# An antibody Fv against a molybdopterin synthase sulfur carrier

The antibody covered a surface made of the target's C-terminal tail, an adjoining patch of nonpolar side chains, an acidic loop and a helical edge. That target was the molybdopterin synthase sulfur carrier subunit from an unclassified Salinivibrio. Every structure and outcome described here was computed, and none was measured.

Target sequence: MIEIRFFGLLRERIGESVISLEVPTPLPVSELIKHLIEQNTAFLWLNDLDVISAVNHTIVESDFSINKNDEVAFFPPVTGG

Starting antibody: VH: QVQLVQSGAEVKKPGSSVKVSCKASGGSVYNYIISWVRQAPGQGLEWMGWIIAEYGLENYAQKFQGRVIITADESSNTAYMELNSLKSEDTAVYYCAKMLTGGEGGERSTSEYALDIWGQGTMVTVSS VL: DIVLTQTPLSLPVSLGDQASISCRSSQSLLAANGNTYLHWYLQKPGQSPKLLIYKVSNRFSGVPDRFSGSGSGTDFTLKISRVEAEDLGVYFCSQINIYRPATFGAGTKLELK

The two are predicted to dock like this:
């Protein structure tokens, strides 16, 4: 079970704030994103934008491996005003 | 034009604390990633930490972990760096800087992470 | 932490010379997204650093085209095709992204012979 949170404009675009997912672990963040997109094309925003990814409150690159019961968060890019 | 204006020079005793301010104009500090970098006299640049105030995210260099606190206040449009338990080795110019964004802007901005706008620097002198 | 080694530490030139500054990292700077977050700054005496080049080869707005950056992996170069008086100062490379501690090279002082 992985808990996934979406923040800011991503929440608006995807239409979800929190989802829970049963997937085999360990799993890279990039593979989680692929899995989400395969289930619902609303998640294409995760690839279309320069998103910031965090696992257990630590910002990570897309190759970081997610483990069982991890919390994943996706943030939209910082706009720069 | 975005500008970052820092508070004035400070002279401190060992063991005390300093809080340096970094006021933004021409944009909102909440829309930036703000980094703090210091430079001891005649030395190179040393990264201290960054904040993404909009998302409540921050990170600190391990050297400063437990001594540095980076915050931002949206209403005053100001970022702060507080350094505690000052030592003579903390004598330096302290800079705030924002990270460069690129891309098409708005929701399609990209983070380039280079430091494009720097404050003028704040000299902090720690002496007995 | 990633160590950035700049060479030379001091670079005496005459005005109009080409100048070349090397930055070598202790490990590859290629990120998972395919970007390389290696940046160059100039600091003149008594001033804040100023951004010149970001992500290896991109000139920042207002930077003259006599400045160019190149490299990949662990080896990077800043070139100045014709040194002018306003180019004198200390050049720093840096690797900065939000995924790891940022670091800077020790600097290269570009100075007149």
């Amino acid at each position: 079970m992985i808990e996934i949170r979406f923040f800011g404009l991503l929440r608006e675009r995807i239409g979800e704030s929190v989802i829970s997912l049963e997937v085999p672990t360990p799993l890279p963040v990039s593979e989680l994103i692929k899995h989400l997109i395969e289930q619902n094309t609303a998640f294409l925003w995760l690839n279309d934008l320069d998103v910031i990814s965090a696992v257990n409150h630590t910002i990570v690159e897309s190759d970081f491996s997610i483990n069982k019961n991890d919390e994943v968060a996706f943030f939209p890019p910082v706009t720069g005003g | 034009q975005v500008q970052l204006v820092q508070s004035g020079a400070e002279v401190k005793k060992p063991g005390s604390s300093v809080k340096v301010s970094c006021k933004a104009s021409g944009g909102s500090v909440y829309n930036y990633i703000i980094s703090w970098v210091r430079q001891a006299p005649g030395q190179g640049l040393e990264w201290m930490g960054w904040i993404i105030a909009e998302y409540g995210l921050e990170n600190y260099a391990q050297k400063f972990q437990g001594r540095v606190i980076i915050t931002a206040d949206e209403s005053s449009n100001t970022a702060y760096m507080e350094l505690n338990s000052l030592k003579s080795e903390d004598t330096a110019v302290y800079y705030c800087a924002k990270m460069l964004t690129g891309g098409e802007g708005g929701e399609r901005s990209t983070s380039e992470y280079a430091l494009d706008i720097w404050g003028q620097g704040t000299m902090v002198t720690v002496s007995s | 932490d990633i160590v950035l080694t700049q060479t030379p530490l001091s670079l005496p030139v005459s005005l109009g010379d080409q100048a070349s500054i090397s930055c070598r990292s202790s490990q590859s700077l290629l990120a998972a997204n395919g970007n390389t977050y290696l940046h160059w700054y100039l600091q003149k005496p008594g001033q804040s650093p100023k951004l010149l080049i970001y992500k290896v080869s991109n000139r920042f707005s207002g930077v003259p085209d006599r400045f160019s950056g190149s490299g990949s992996g662990t080896d990077f170069t800043l070139k100045i095709s014709r040194v002018e008086a306003e180019d004198l100062g200390v050049y720093f490379c840096s690797q900065i992204n939000i995924y790891r501690p940022a670091t800077f090279g020790a600097g290269t002082k570009l100075e007149l012979k």

Residues are numbered sequentially along each chain, without an antibody numbering scheme. Each variant was built on the running best, initially the starting antibody, and compared with it.

## CDR-H2, the nonpolar patch and the tail

Heavy-chain Y55F+L57Y ranked far lower than the starting antibody. Tyr55 had rested against target Phe75 and Pro76 and hydrogen-bonded to the Pro76 backbone. Phe55 kept that packing and reached target Phe7, but had no hydroxyl for the bond. Tyr57 retained target Phe75 while trading Ile59 for Ala54 and His57, and light-chain Ala32 lost hold of target Glu61. The missing hydrogen bond may have mattered, though either mutation could have been responsible.

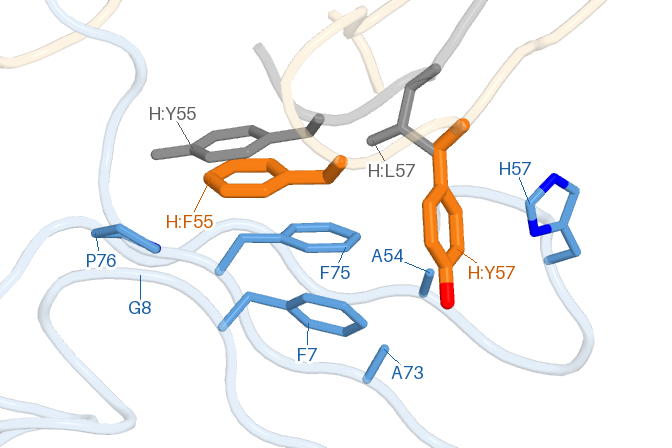
Heavy-chain Y55F+L57Y near target Phe7, Ala54, His57, Phe75 and Pro76, with old side chains in gray, new ones in orange and target residues in blue. In every panel, a dashed line is a polar contact in that particular model; the discussion ignores those that don't recur across predictions.

Heavy-chain Y55D+L57F was also far inferior by the score. The complex could not be modelled with confidence, so the new contacts were unknown. Aspartate is short and charged, and probably made a poor substitute for a ring lying against target Phe75 and Pro76.

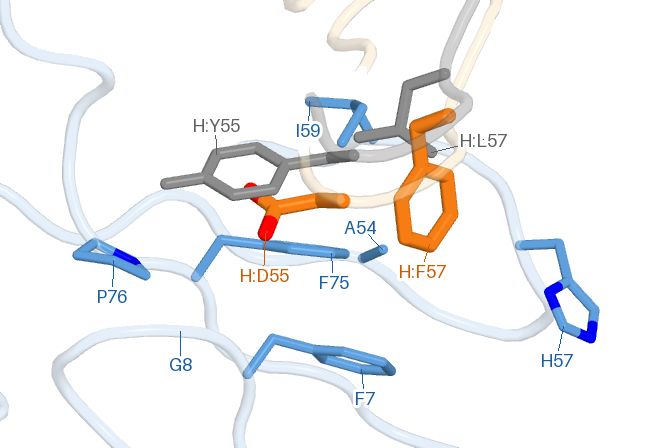
Heavy-chain Y55D+L57F with target Phe7, His57, Ile59, Phe75 and Pro76.

Heavy-chain Y32Q left the ranking about where it was and was not kept. Tyr32 had leaned on target Gly80, whereas glutamine hydrogen-bonded to that residue's backbone. Elsewhere, heavy-chain Glu107 lost its contact with target Leu9 and its salt bridge to Arg13. The tail apparently accepted either a ring or an amide here.

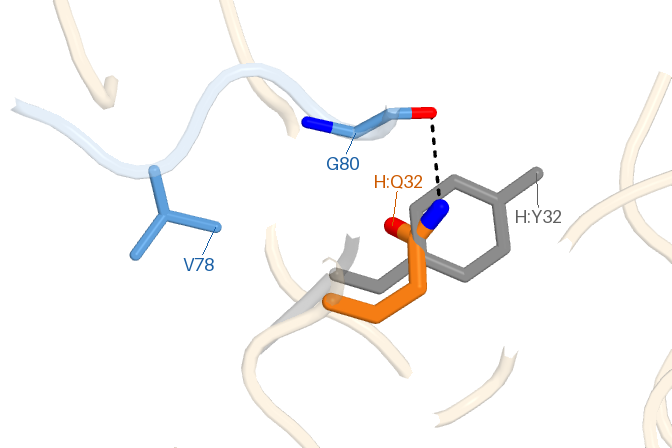
Heavy-chain Y32Q beside target Val78 and Gly80.

Heavy-chain Y55L + light-chain Y99N ranked much lower, and no reliable binding pose emerged. Light-chain Tyr99 had spread across target Ile59, Val60 and Glu61, a stretch that asparagine is probably too small to cover. Leucine at heavy-chain 55 remained nonpolar but offered neither a ring nor a hydrogen-bond donor in its side chain.

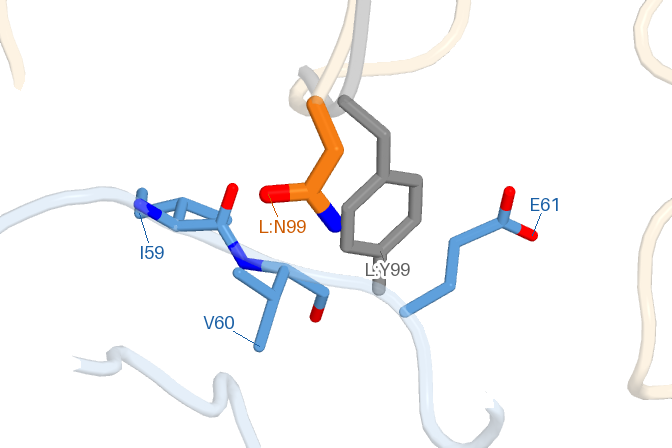
Light-chain Y99N laid onto the earlier design's pose, by target Ile59, Val60 and Glu61.

With heavy-chain Y55W+S109R, the score was essentially unchanged, and the starting antibody stayed in place. Trp55 preserved the packing on target Phe75 and Pro76 and the bond to the Pro76 backbone, and extended to Phe7 and Gly8. Like tyrosine, tryptophan combines a ring with a donor, which may explain the tolerance. Arg109 still touched target Thr79, but its hydrogen bond went to the backbone of Val78, where serine's had gone to that of Thr79. Heavy-chain Asn31 and Glu54 also picked up contacts with target Thr79.

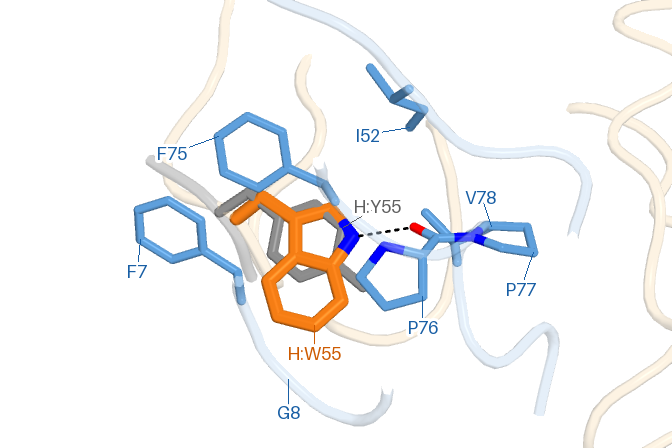
Heavy-chain Y55W among target Phe7, Gly8, Ile52, Phe75 and Pro76.

## From the helical edge to CDR-L3

Heavy-chain N31T+R108W was inferior to the running best. Asn31 had nestled against target Gly80 and Gly81, with a backbone-to-backbone hydrogen bond to Gly80, while threonine only grazed the tail. Trp108 settled on target Trp45 and Leu49, which arginine had merely brushed, and heavy-chain Ile52 reached target Val78. The added packing may have failed to repay a looser grip on the tail.

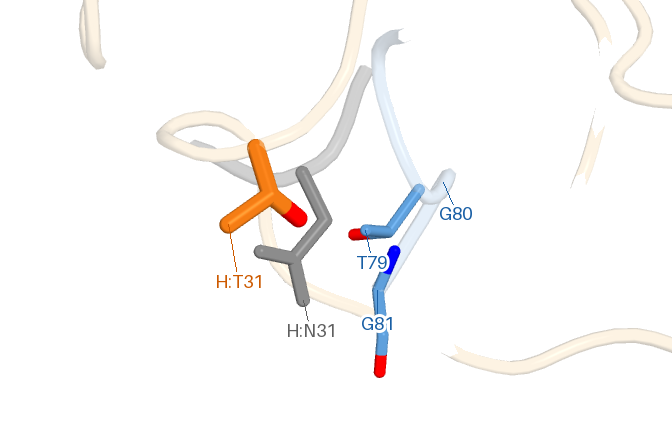
Heavy-chain N31T next to target Thr79, Gly80 and Gly81.

Heavy-chain Y55L + light-chain Y99D fell far down the ranking, with no dependable pose. Both tyrosine rings were gone, and Asp99 would have brought a negative charge close to target Glu61. Repulsion was plausible but not needed as an explanation, since neutral asparagine had also fared badly alongside Leu55.

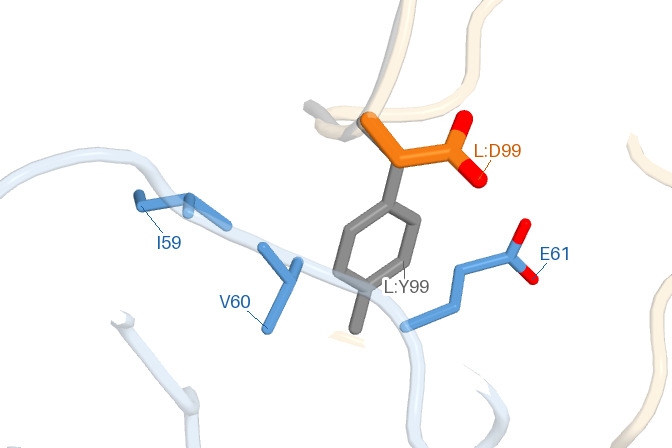
Light-chain Y99D superimposed on the earlier design's pose, with target Ile59, Val60 and Glu61.

Heavy-chain E107D + light-chain A32G scored about level with the running best and was set aside. The shorter Asp107 held neither target Leu9 nor Arg13, and Gly32 gave up alanine's packing and backbone hydrogen bond with target Glu61. New hydrogen bonds, from heavy-chain Thr101 to the target Thr79 backbone and from light-chain Tyr99 to the target Val51 backbone, may have compensated. The salt bridge appeared dispensable.

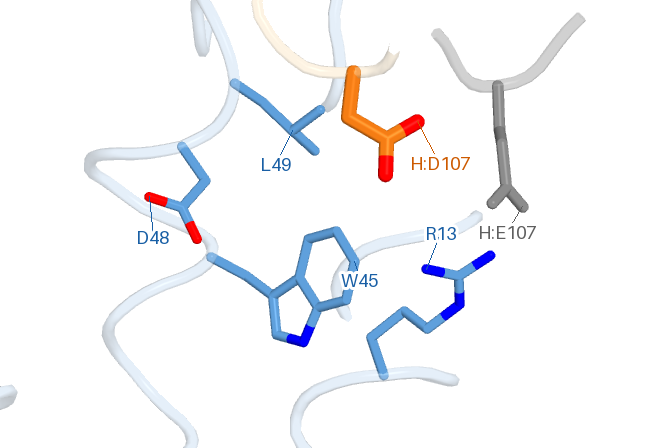
Heavy-chain E107D near target Arg13, Trp45, Asp48 and Leu49, with the old binder laid onto the new pose.

Heavy-chain R108L+S109T likewise made little difference and was dropped. Leu108 packed against target Leu49, a natural nonpolar partner, while Thr109 lost serine's packing and hydrogen bond with target Thr79. Heavy-chain Thr101 bonded to the Thr79 backbone instead, so gains and losses may have cancelled.

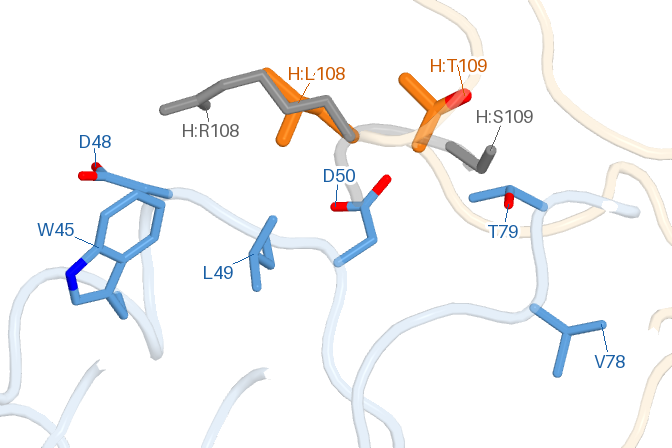
Heavy-chain R108L+S109T with target Trp45, Asp48, Leu49, Asp50 and Thr79.

## The acidic loop and across the interface

Light-chain A32V ranked higher and became the running best. Valine retained alanine's packing and backbone hydrogen bond with target Glu61, and also reached Asp63. Its branched side chain probably fitted more snugly against the loop. Farther away, heavy-chain Arg108 formed a salt bridge with target Asp48, while heavy-chain Asn31 stopped packing against target Gly80. The gain belonged to this one mutation, though it may have been partly indirect.

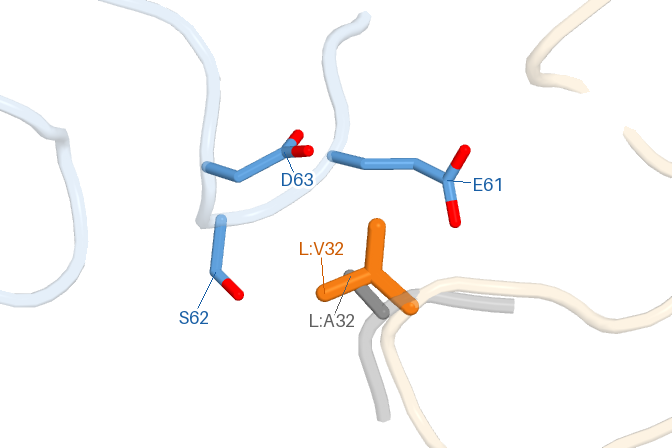
Light-chain A32V against target Glu61, Ser62 and Asp63.

Heavy-chain Y55D + light-chain V32A was far inferior to the new running best. Asp55 touched only target Phe75, losing both the packing and the hydrogen bond at Pro76. The restored Ala32 still contacted target Glu61 and Asp63, but heavy-chain Glu107, Arg108 and Ser109 each lost an interaction. This variant amounted to the starting antibody with Y55D alone, and the size of the drop suggested a cost beyond giving up valine.

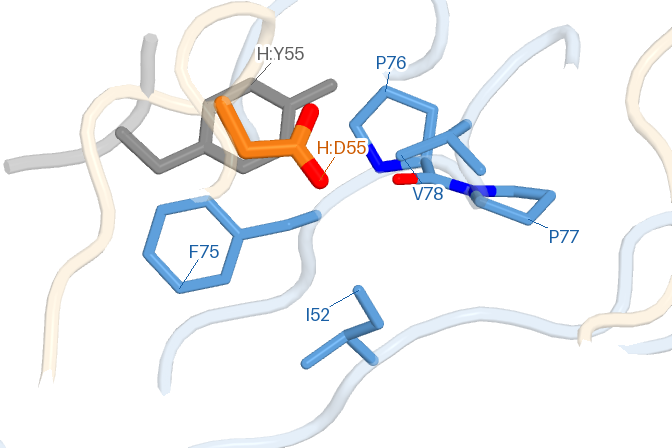
Heavy-chain Y55D beside target Ile52, Phe75, Pro76 and Val78.

Heavy-chain E107F ranked about the same and was not carried forward. Phenylalanine gave up the salt bridge to target Arg13 but lay against Leu9, Leu10, Arg13, Trp45, Leu49 and Pro76. This largely nonpolar site accommodated the ring, yet broader contact brought no clear advantage.

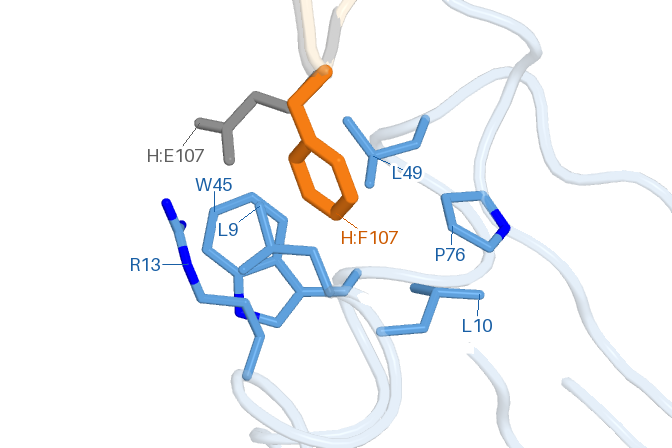
Heavy-chain E107F surrounded by target Leu9, Leu10, Arg13, Trp45, Leu49 and Pro76.

For heavy-chain Y55E + light-chain Y99W, the score was far inferior and the pose uncertain. Glutamate would have placed a charge against target Phe75 and Pro76, and tryptophan might have crowded the stretch from Ile59 to Glu61. Every mutation of light-chain Tyr99 came with one at heavy-chain 55, so its own importance remained unresolved.

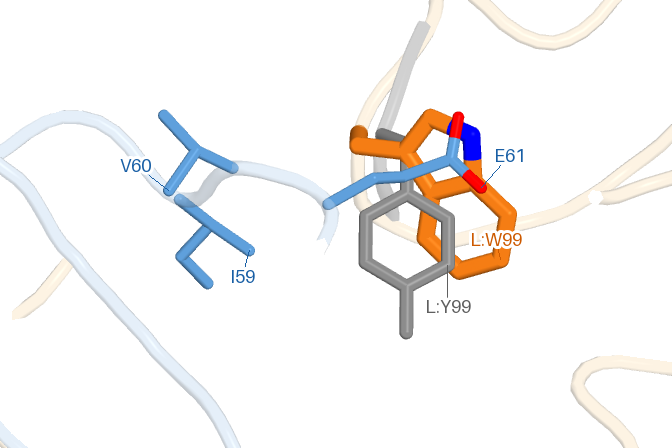
Light-chain Y99W placed on the earlier design's pose, near target Ile59, Val60 and Glu61.

## The rim at CDR-L1 and CDR-H1

Light-chain A31P ranked much lower. Alanine had only skimmed target Glu61, and proline made no consistent contact. Heavy-chain contacts along the tail were reshuffled, and heavy-chain Glu107 let go of target Leu9 and Arg13, but these shifts did not explain so large a fall. Proline restricts the backbone and lacks an amide hydrogen, so it may have distorted CDR-L1.

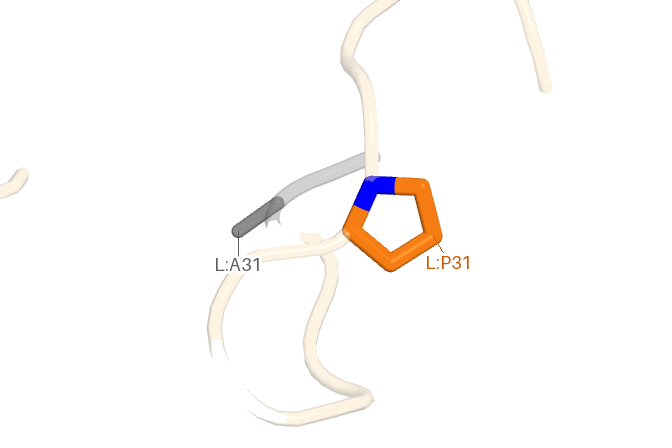
Light-chain A31P, with the old binder laid onto the new pose and no target residue close enough to be drawn.

Heavy-chain S111G + light-chain A31L was superior by the score, and both mutations joined Val32 in the running best. Leu31 packed against target Glu61, probably because it could span a gap that alanine could not. Gly111 showed no steady contact, whereas the Ser111 backbone had hydrogen-bonded to target Asp50. Heavy-chain Asn31, Tyr55 and Thr101 gained packing on target Gly80, Val78 and Thr79, respectively, although Thr101 left Gly80 and Glu107 lost Leu9 and Arg13. Neither mutation could be credited alone.

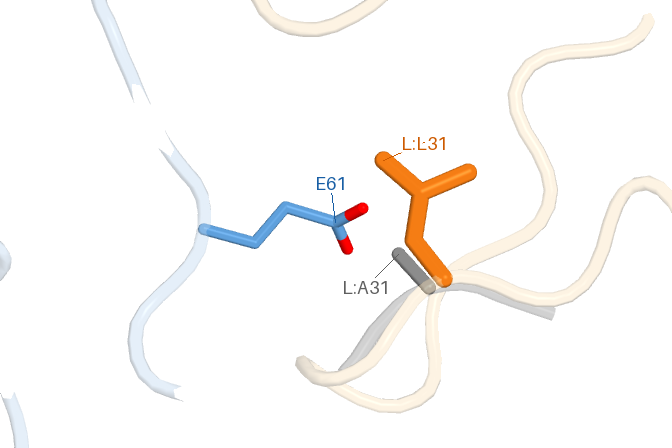
Light-chain A31L next to target Glu61.

Heavy-chain Y32N+L57F ranked higher than that design and replaced it. Asn32 maintained tyrosine's contact with target Gly80 and added a hydrogen bond to the Gly81 backbone, a sensible use of an amide beside exposed glycines. Phe57 kept leucine's partners, target Ile59 and Phe75, and extended to Ala54 and His57. Heavy-chain Ser28 also bonded to target Gly81, and heavy-chain Tyr55 shifted contact from target Val78 to Ile52, while heavy-chain Trp50 lost target Ile59. The two mutations' shares were unknown, but the result suggested that Asp55 had been the liability in Y55D+L57F.

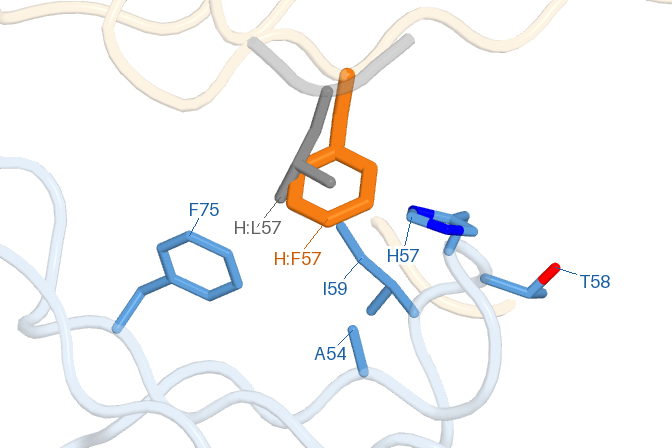
Heavy-chain L57F with target Ala54, His57, Thr58, Ile59 and Phe75.

## What this surface wants from a binder

The best design overall carried heavy-chain Y32N+L57F+S111G and light-chain A31L+A32V. It ranked far higher than the starting antibody, and its interface was predicted with confidence. In that model, heavy-chain Gly111 did make the backbone bond to target Asp50, and heavy-chain Glu107 again paired with target Arg13.

Final antibody: VH: QVQLVQSGAEVKKPGSSVKVSCKASGGSVYNNIISWVRQAPGQGLEWMGWIIAEYGFENYAQKFQGRVIITADESSNTAYMELNSLKSEDTAVYYCAKMLTGGEGGERSTGEYALDIWGQGTMVTVSS VL: DIVLTQTPLSLPVSLGDQASISCRSSQSLLLVNGNTYLHWYLQKPGQSPKLLIYKVSNRFSGVPDRFSGSGSGTDFTLKISRVEAEDLGVYFCSQINIYRPATFGAGTKLELK

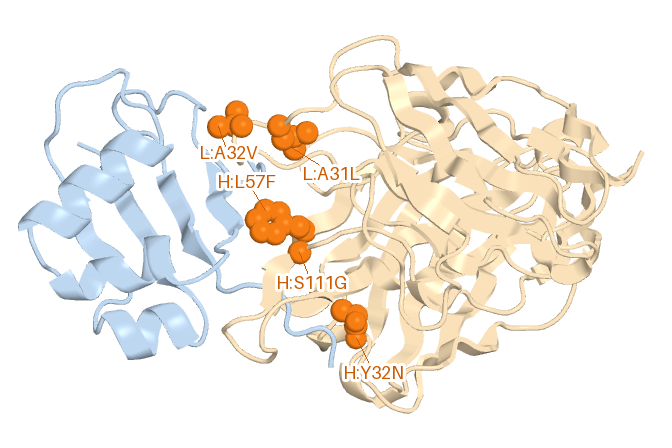
The final complex, with the target in pale blue, the binder in pale orange and side chains that differ from the start as orange spheres.

The predictions favored an aromatic hydrogen-bond donor at heavy-chain 55, tyrosine or possibly tryptophan, to cover target Phe75 and bond to the Pro76 backbone. They supported nonpolar cover around target Ile59, from heavy-chain Phe57 and light-chain Ile98 and Tyr99. Along the tail, they favored small polar residues that met the target backbone, as heavy-chain Asn31, Asn32, Thr101 and Ser109 did. Against the loop bearing target Glu61, they preferred valine at light-chain 32, the only gain traced to a single mutation, with leucine at 31 as part of a favorable pair.

The predictions argued against proline at light-chain 31 and, although these always came in pairs, against acidic residues, leucine or phenylalanine at heavy-chain 55. Extra nonpolar bulk at heavy-chain 107 or 108 touched more of the target's helical edge, but no variant carrying it improved on the running best.